Researcher: The target is the gamma-butyrobetaine hydroxylase-like N-terminal domain-containing protein from unclassified Gemmatimonadota.

Target sequence: MATKPVPLEVTRANQCDVRIRWSDGHDAVYPAPYLRERCPCAICQKADSPEHAGVQLLAIAAVGQYAIQLAWSDGHAAGVYSYDYLRGICPCSQCATES

Starting minibinder: SGPSGLFNAENIMGLAEGMKDEEPEDKVEFTPEGSFKQSARAYFIILKRKGKDVDKAIDFVKKKLKEVAKIKSEEEQIEALERIRKELMDYVNN

Backbone model:
């Protein structure tokens, strides 16, 4: 069983994006619209239109040792993004070239 | 944090102060105290935007934190904080 990467640091970047520095050396900035449209909660899985270059990330908080919770300017706060999920959608150039 | 037996009443009740602060922090805190404070602030921000009763939610958290302050085990305090967070999340999403 392989050890999965974990975040060493999670910060808000550019006042609206999420930056994660991973234990395996990956360093990724997740744009706010990218995360918002990929919110894993059941409500968002119903897929309202892609929404929002203008959506802002209002707050980030850790949930236990396994996830972060994101709160959005459109009033959505049901999204709990596991670290496994975030690693799987990592947009960094290393992840884009590793397939 | 290293001083796990230092979740005393002053530290726990200090979590309730500043919870209406709408300025997001730039760095996620992974300690139980820091993550709880950040979560509560996030939920209060959303409650305010949804027009829900933020003061009621804050009073709920304050009452629960008084109970957490009486808990002697750090592990049980952490579990109690997590339960409060989940209750807030449910309130925000309903």
């Amino acid at each position: 069983m392989a050890t999965k990467p974990v975040p060493l640091e999670v910060t808000r970047a550019n006042q609206c994006d999420v930056r994660i520095r991973w234990s395996d050396g990956h360093d990724a900035v997740y744009p706010a619209p990218y995360l918002r449209e990929r919110c894993p909660c059941a409500i968002c899985q119903k897929a309202d239109s892609p929404e929002h270059a203008g959506v802002q990330l209002l707050a980030i908080a850790a949930v236990g040792q396994y996830a972060i919770q994101l709160a959005w300017s459109d009033g959505h706060a049901a999204g709990v993004y596991s670290y496994d999920y975030l690693r799987g959608i990592c947009p960094c150039s290393q992840c884009a070239t590793e397939s | 944090s290293g001083p796990s037996g230092l979740f005393n009443a002053e530290n726990i009740m200090g979590l309730a102060e500043g919870m209406k602060d709408e300025e997001p922090e730039d760095k996620v805190e992974f300690t139980p105290e820091g993550s709880f404070k950040q979560s509560a602030r996030a939920y209060f921000i959303i409650l305010k935007r949804k027009g829900k009763d933020v003061d009621k939610a804050i009073d709920f958290v304050k009452k629960k934190l008084k109970e957490v302050a009486k808990i002697k085990s750090e592990e049980e305090q952490i579990e109690a904080l997590e339960r409060i967070r989940k209750e807030l999340m449910d309130y925000v999403n309903n």

Modeller: All structures and binding effects here are computed rather than measured, and may be mistaken.

Researcher: Do the binder mutations D26→Q, V28→M and Q38→Y damage binding?

Modeller: They do; predicted binding suffers badly. In the starting binder, D26 forms a salt bridge and a backbone hydrogen bond with target R12. Binder V28 pairs backbones with target V10 and rests against V10, I60 and A62, while binder Q38 meets target A61. The variant cannot be placed reliably, so the cause is unclear.

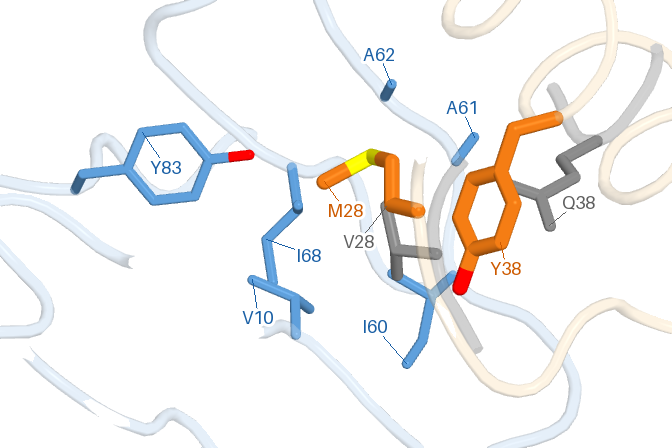
Binder V28→M and Q38→Y near target V10, I60, A61 and A62, with old side chains gray, new ones orange and target residues blue. In every panel, a dashed line is a polar contact in that particular model; the text follows the consensus of the predictions, so the two can differ.

Researcher: Is D26→A with V28→E harmful or helpful?

Modeller: Harmful, the prediction suggests, and no dependable binding position emerges. Alanine cannot keep the salt bridge to target R12, and glutamate would bring a charge against the target's hydrophobic V10 and I60. Either could be costly.

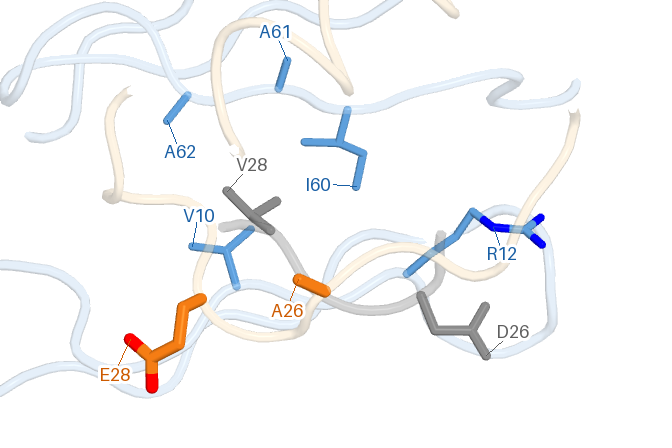
Binder V28→E and D26→A, laid onto the earlier design's pose, near target V10, R12 and I60.

Researcher: Does the variant with E25→K and A42→L bind more tightly than the incumbent, still our starting design?

Modeller: Yes, it is predicted to, and both mutations are kept. In the binder's second helix, A42 only grazes the target, whereas leucine lies against target A59, I60, Q69, L70 and A71. Binder position 25 loses a faint contact with target R12. Better filling of the strand surface by leucine is the likelier explanation, though it isn't tested alone.

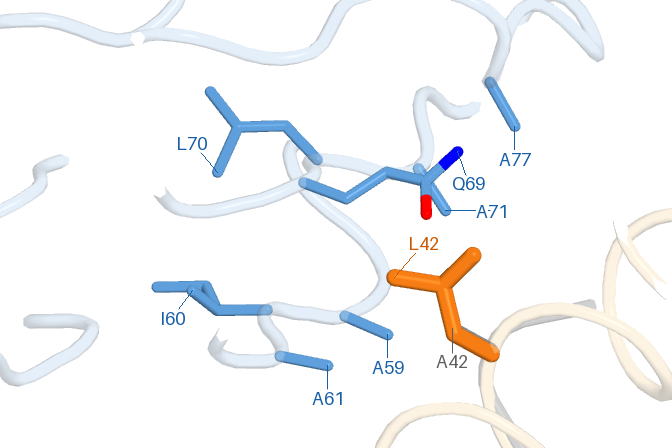
Binder A42→L beside target A59, I60, Q69, L70 and A71.

Researcher: Suppose someone swaps in V28→Q and E29→Q. Is that an upgrade?

Modeller: No, a large predicted downgrade, with no trustworthy pose. Binder E29 only brushes target A62, so I suspect the greater cost is replacing valine with polar glutamine against target V10 and I60.

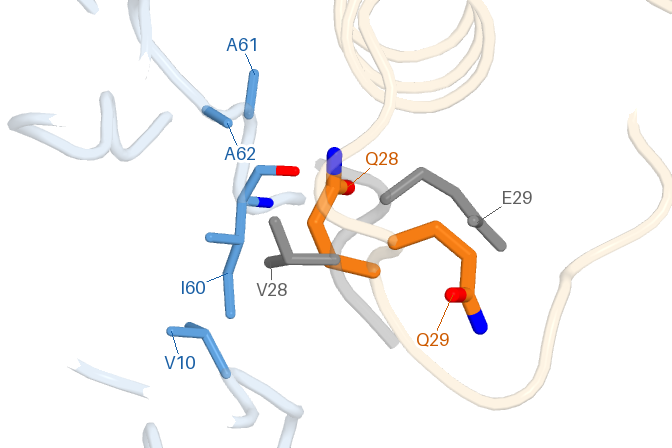
Binder V28→Q and E29→Q beside target V10, I60, A61 and A62.

Researcher: Is the variant with D26→E and L42→Y worse than the incumbent?

Modeller: Yes, far worse in predicted binding. Binder E26 keeps the backbone bond to target R12 but loses the salt bridge, despite its unchanged charge. Binder Y42 gains a hydrogen bond to target L70's backbone but leaves I60, and binder R49 loses its bond to target S73. The larger ring may displace the helix.

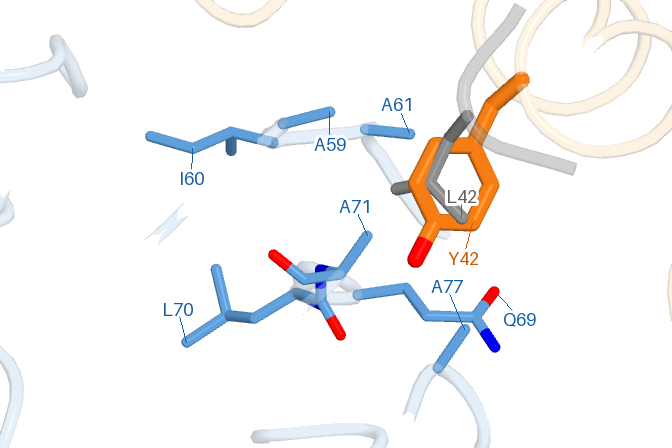
Binder L42→Y beside target A59, I60, Q69 and L70.

Researcher: Is complex formation favoured or disfavoured by S35→T, L42→I, I46→Y and M89→E?

Modeller: Disfavoured, as modelled. Binder T35 settles against target A62, and binder Y46 hydrogen-bonds to the backbones of target W72 and H76. Meanwhile, binder I42 trades target L70 for A61, binder E89 has no lasting contact, and binder R49 stops packing against target L58 and S73. The added hydrogen bonds apparently don't make up for the rest.

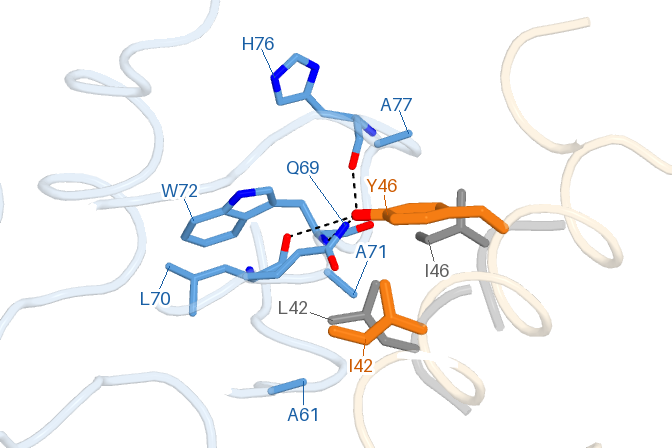
Binder L42→I and I46→Y beside target A61, L70, W72 and H76.

Researcher: Assess whether I46→K, R49→Y and M89→F damage binding.

Modeller: They do; computed binding suffers. Binder K46 keeps target A77 but loses A71 and G75. Binder Y49 spreads onto target D74 and G75, yet lacks arginine's hydrogen bond to the S73 backbone. Those losses may outweigh binder F89's closer contact with target Q69.

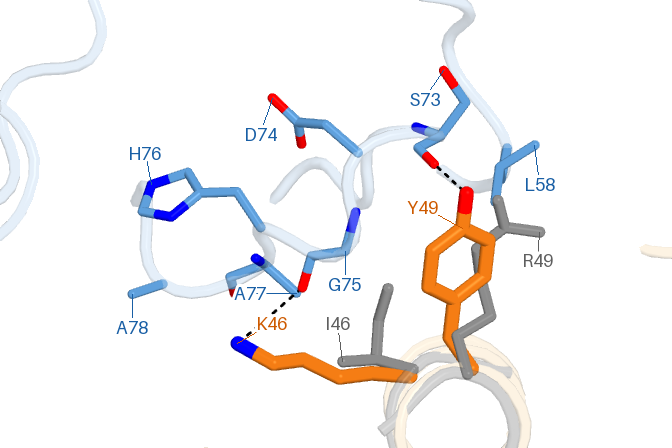
Binder R49→Y and I46→K beside target L58, S73, G75 and A77.

Researcher: Are P24→E, S35→E and Q38→L harmful or helpful together?

Modeller: Very harmful, by prediction. In the incumbent, P24 skims target R12, L58 and A59, while binder S35 and Q38 sit by target A61. Glutamates may be unwelcome on these mostly nonpolar surfaces, but without a credible pose that remains a guess.

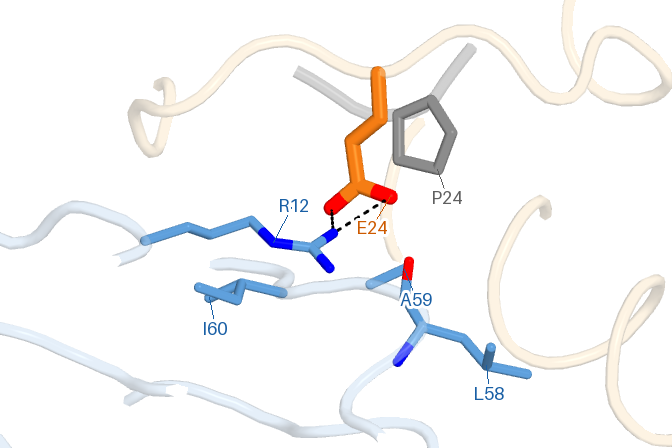
Binder P24→E beside target R12, L58, A59 and I60.

Researcher: Does a variant with P24→V, Y43→D, I45→Y and M89→S bind more tightly than the incumbent?

Modeller: No, it is expected to bind much less tightly. Binder Y43 leans on target Q69 and hydrogen-bonds to it, whereas the short aspartate hardly reaches it. Binder V24 and S89 make no lasting contact, and binder Y45 loosens the hold on target L58. Losing the Q69 bond plausibly contributes.

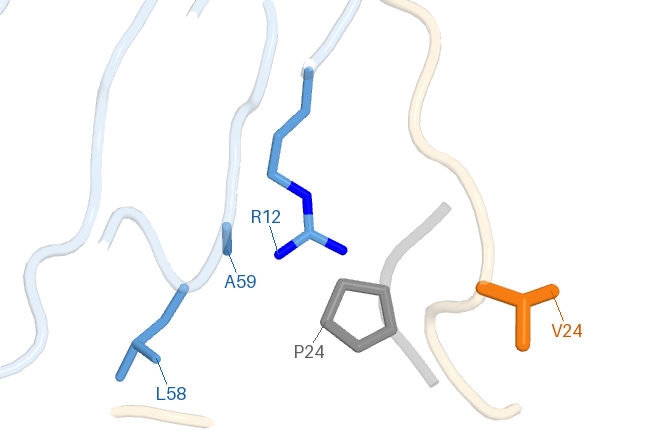
Binder P24→V beside target R12, L58 and A59.

Researcher: Suppose V28→I, S35→A, I45→Y and N93→L go in. Is that an upgrade?

Modeller: Yes, a predicted upgrade, and all are carried forward. Binder I28 keeps valine's backbone bond and packing, and also reaches target A61 and I68. Binder A35 nestles against target G64, and binder L93 covers target A77 as well as A78. Nearby, binder F30 shifts from target A62 to L8 and Y83. Broader nonpolar packing probably helps, although binder Y45 only skims target L58 and A59, and no mutation can be singled out.

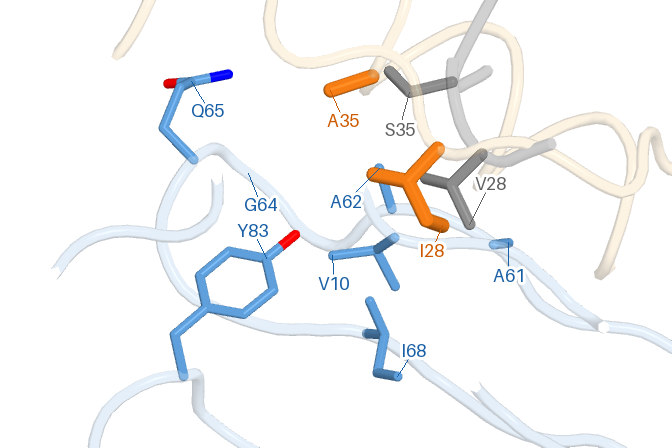
Binder V28→I and S35→A beside target V10, A61, G64 and I68.

Researcher: Is the variant with K25→E, A40→G and I58→F worse than this incumbent?

Modeller: No, its predicted binding is better, and it becomes the incumbent. Binder position 25, now glutamate again, grazes target I60 either way. Binder positions 40 and 58 have no lasting target contact before or after. Binder Y45 settles onto target L58, but the contacts don't really explain the gain.

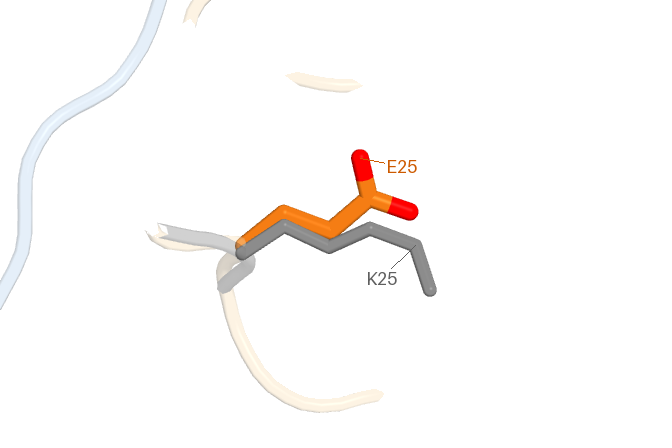
Binder K25→E, with no target residue close enough to draw.

Researcher: Do F30→Y and A35→R favour or disfavour complex formation?

Modeller: They strongly disfavour it in the prediction, leaving no reliable pose. Binder F30 sits among target P7, L8 and Y83, and binder A35 lies against target G64. There may be no room for an added hydroxyl or a long, charged arginine.

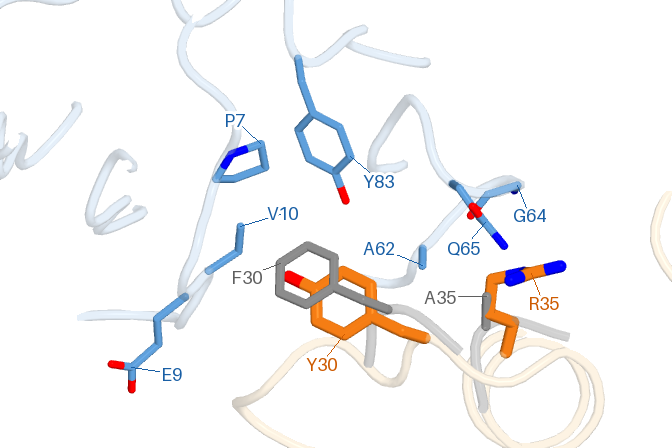
Binder F30→Y and A35→R beside target P7, G64 and Y83.

Researcher: Assess whether P24→V, L42→V and I46→V damage binding.

Modeller: They do; modelled binding suffers greatly. Binder V24 and V46 retain target A59 and A77 respectively, but binder V42 loses target Q69. Binder Q38 and S39 also lose their hydrogen bonds to target A62's backbone, suggesting that the helix sits differently.

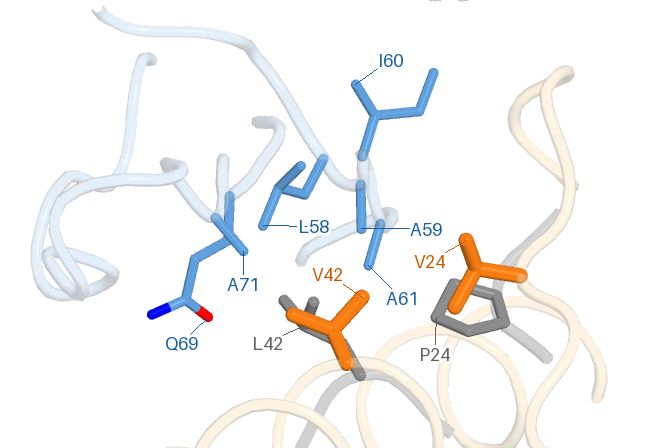
Binder L42→V and P24→V beside target A59, A61 and Q69.

Researcher: Is F30→V with L42→F harmful or helpful?

Modeller: Harmful, as computed. Binder F42 touches more of the target strands than leucine, but the smaller binder V30 gives up target P7, L8 and Y83. The helix's bonds to target A62 vanish in this trial too, so extra local packing seems insufficient.

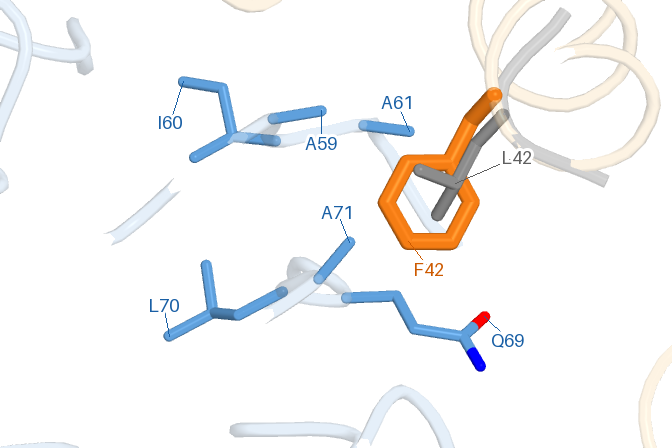
Binder L42→F beside target A59, A61, Q69 and A71.

Researcher: Is the variant with F30→M, L42→A and Y43→F worse than the incumbent?

Modeller: Yes, it is predicted to be far worse. Binder M30 only brushes target V10, Q65 and Y83, and binder A42 no longer reaches target A61 or Q69. Lacking tyrosine's hydroxyl, binder F43 cannot hydrogen-bond to that Q69. Each loss could contribute.

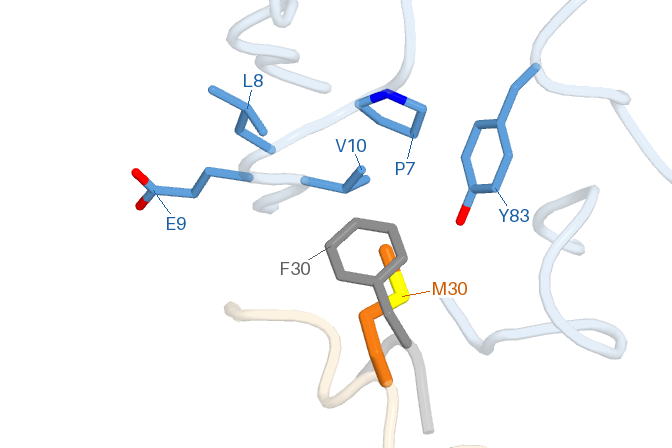
Binder F30→M beside target P7, L8, V10 and Y83.

Researcher: Would swapping in K27→G, I28→Y, Q38→V and Y43→W be an upgrade?

Modeller: No, a steep predicted downgrade, with no convincing placement. Glycine removes binder K27's salt bridge with target E9, and tyrosine may be too bulky beside target V10 and I60. The other mutations replace side chains that hydrogen-bond to target A62 and Q69.

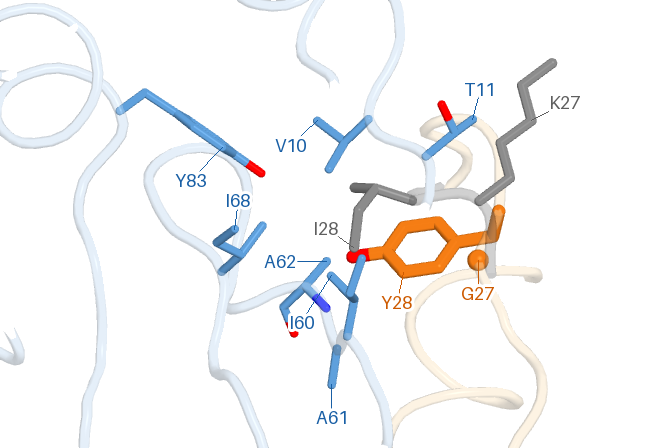
Binder I28→Y and K27→G beside target V10, T11, I60 and I68.

Researcher: Which design comes out best overall?

Modeller: The incumbent from the trial of K25→E, A40→G and I58→F. Relative to the start, it carries V28→I, S35→A, A40→G, A42→L, I45→Y, I58→F and N93→L. Its predicted binding is far better, and its interface is modelled with confidence.

Final sequence: SGPSGLFNAENIMGLAEGMKDEEPEDKIEFTPEGAFKQSGRLYFYILKRKGKDVDKAFDFVKKKLKEVAKIKSEEEQIEALERIRKELMDYVLN

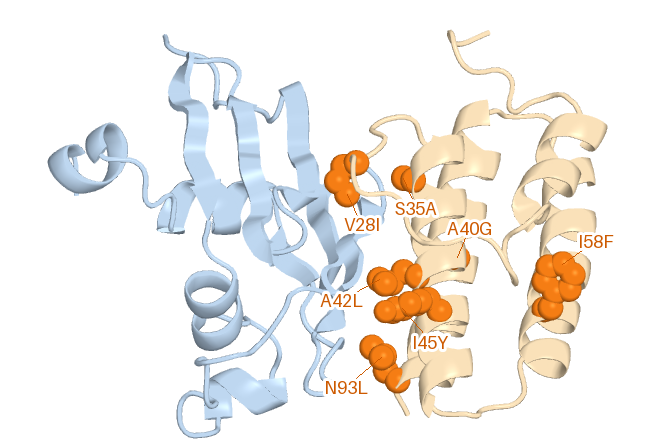
The final complex, with the target pale blue, the binder pale orange and side chains that differ from the start as orange spheres.

Researcher: What does this target want from a binder?

Modeller: The predictions favour a binder loop that pairs backbones with target V10 and R12, with aspartate at 26 and lysine at 27 complementing target R12 and E9. They prefer isoleucine or valine at binder 28, against target V10 and I60, and phenylalanine at binder 30, by target P7, L8 and Y83.

Along the binder's second helix, they favour a small residue at 35, with Q38 and S39 hydrogen-bonding to target A62's backbone. Binder L42 and Y43 engage target Q69, and the nonpolar binder residues I46 and, from the fourth helix, L93 cover the target loop around A77.

They discourage polar or bulky residues at binder 28, charge at 35, and replacing the binder's D26, F30, L42 or Y43, even with close relatives. Because every trial combines mutations, each of these preferences remains an inference.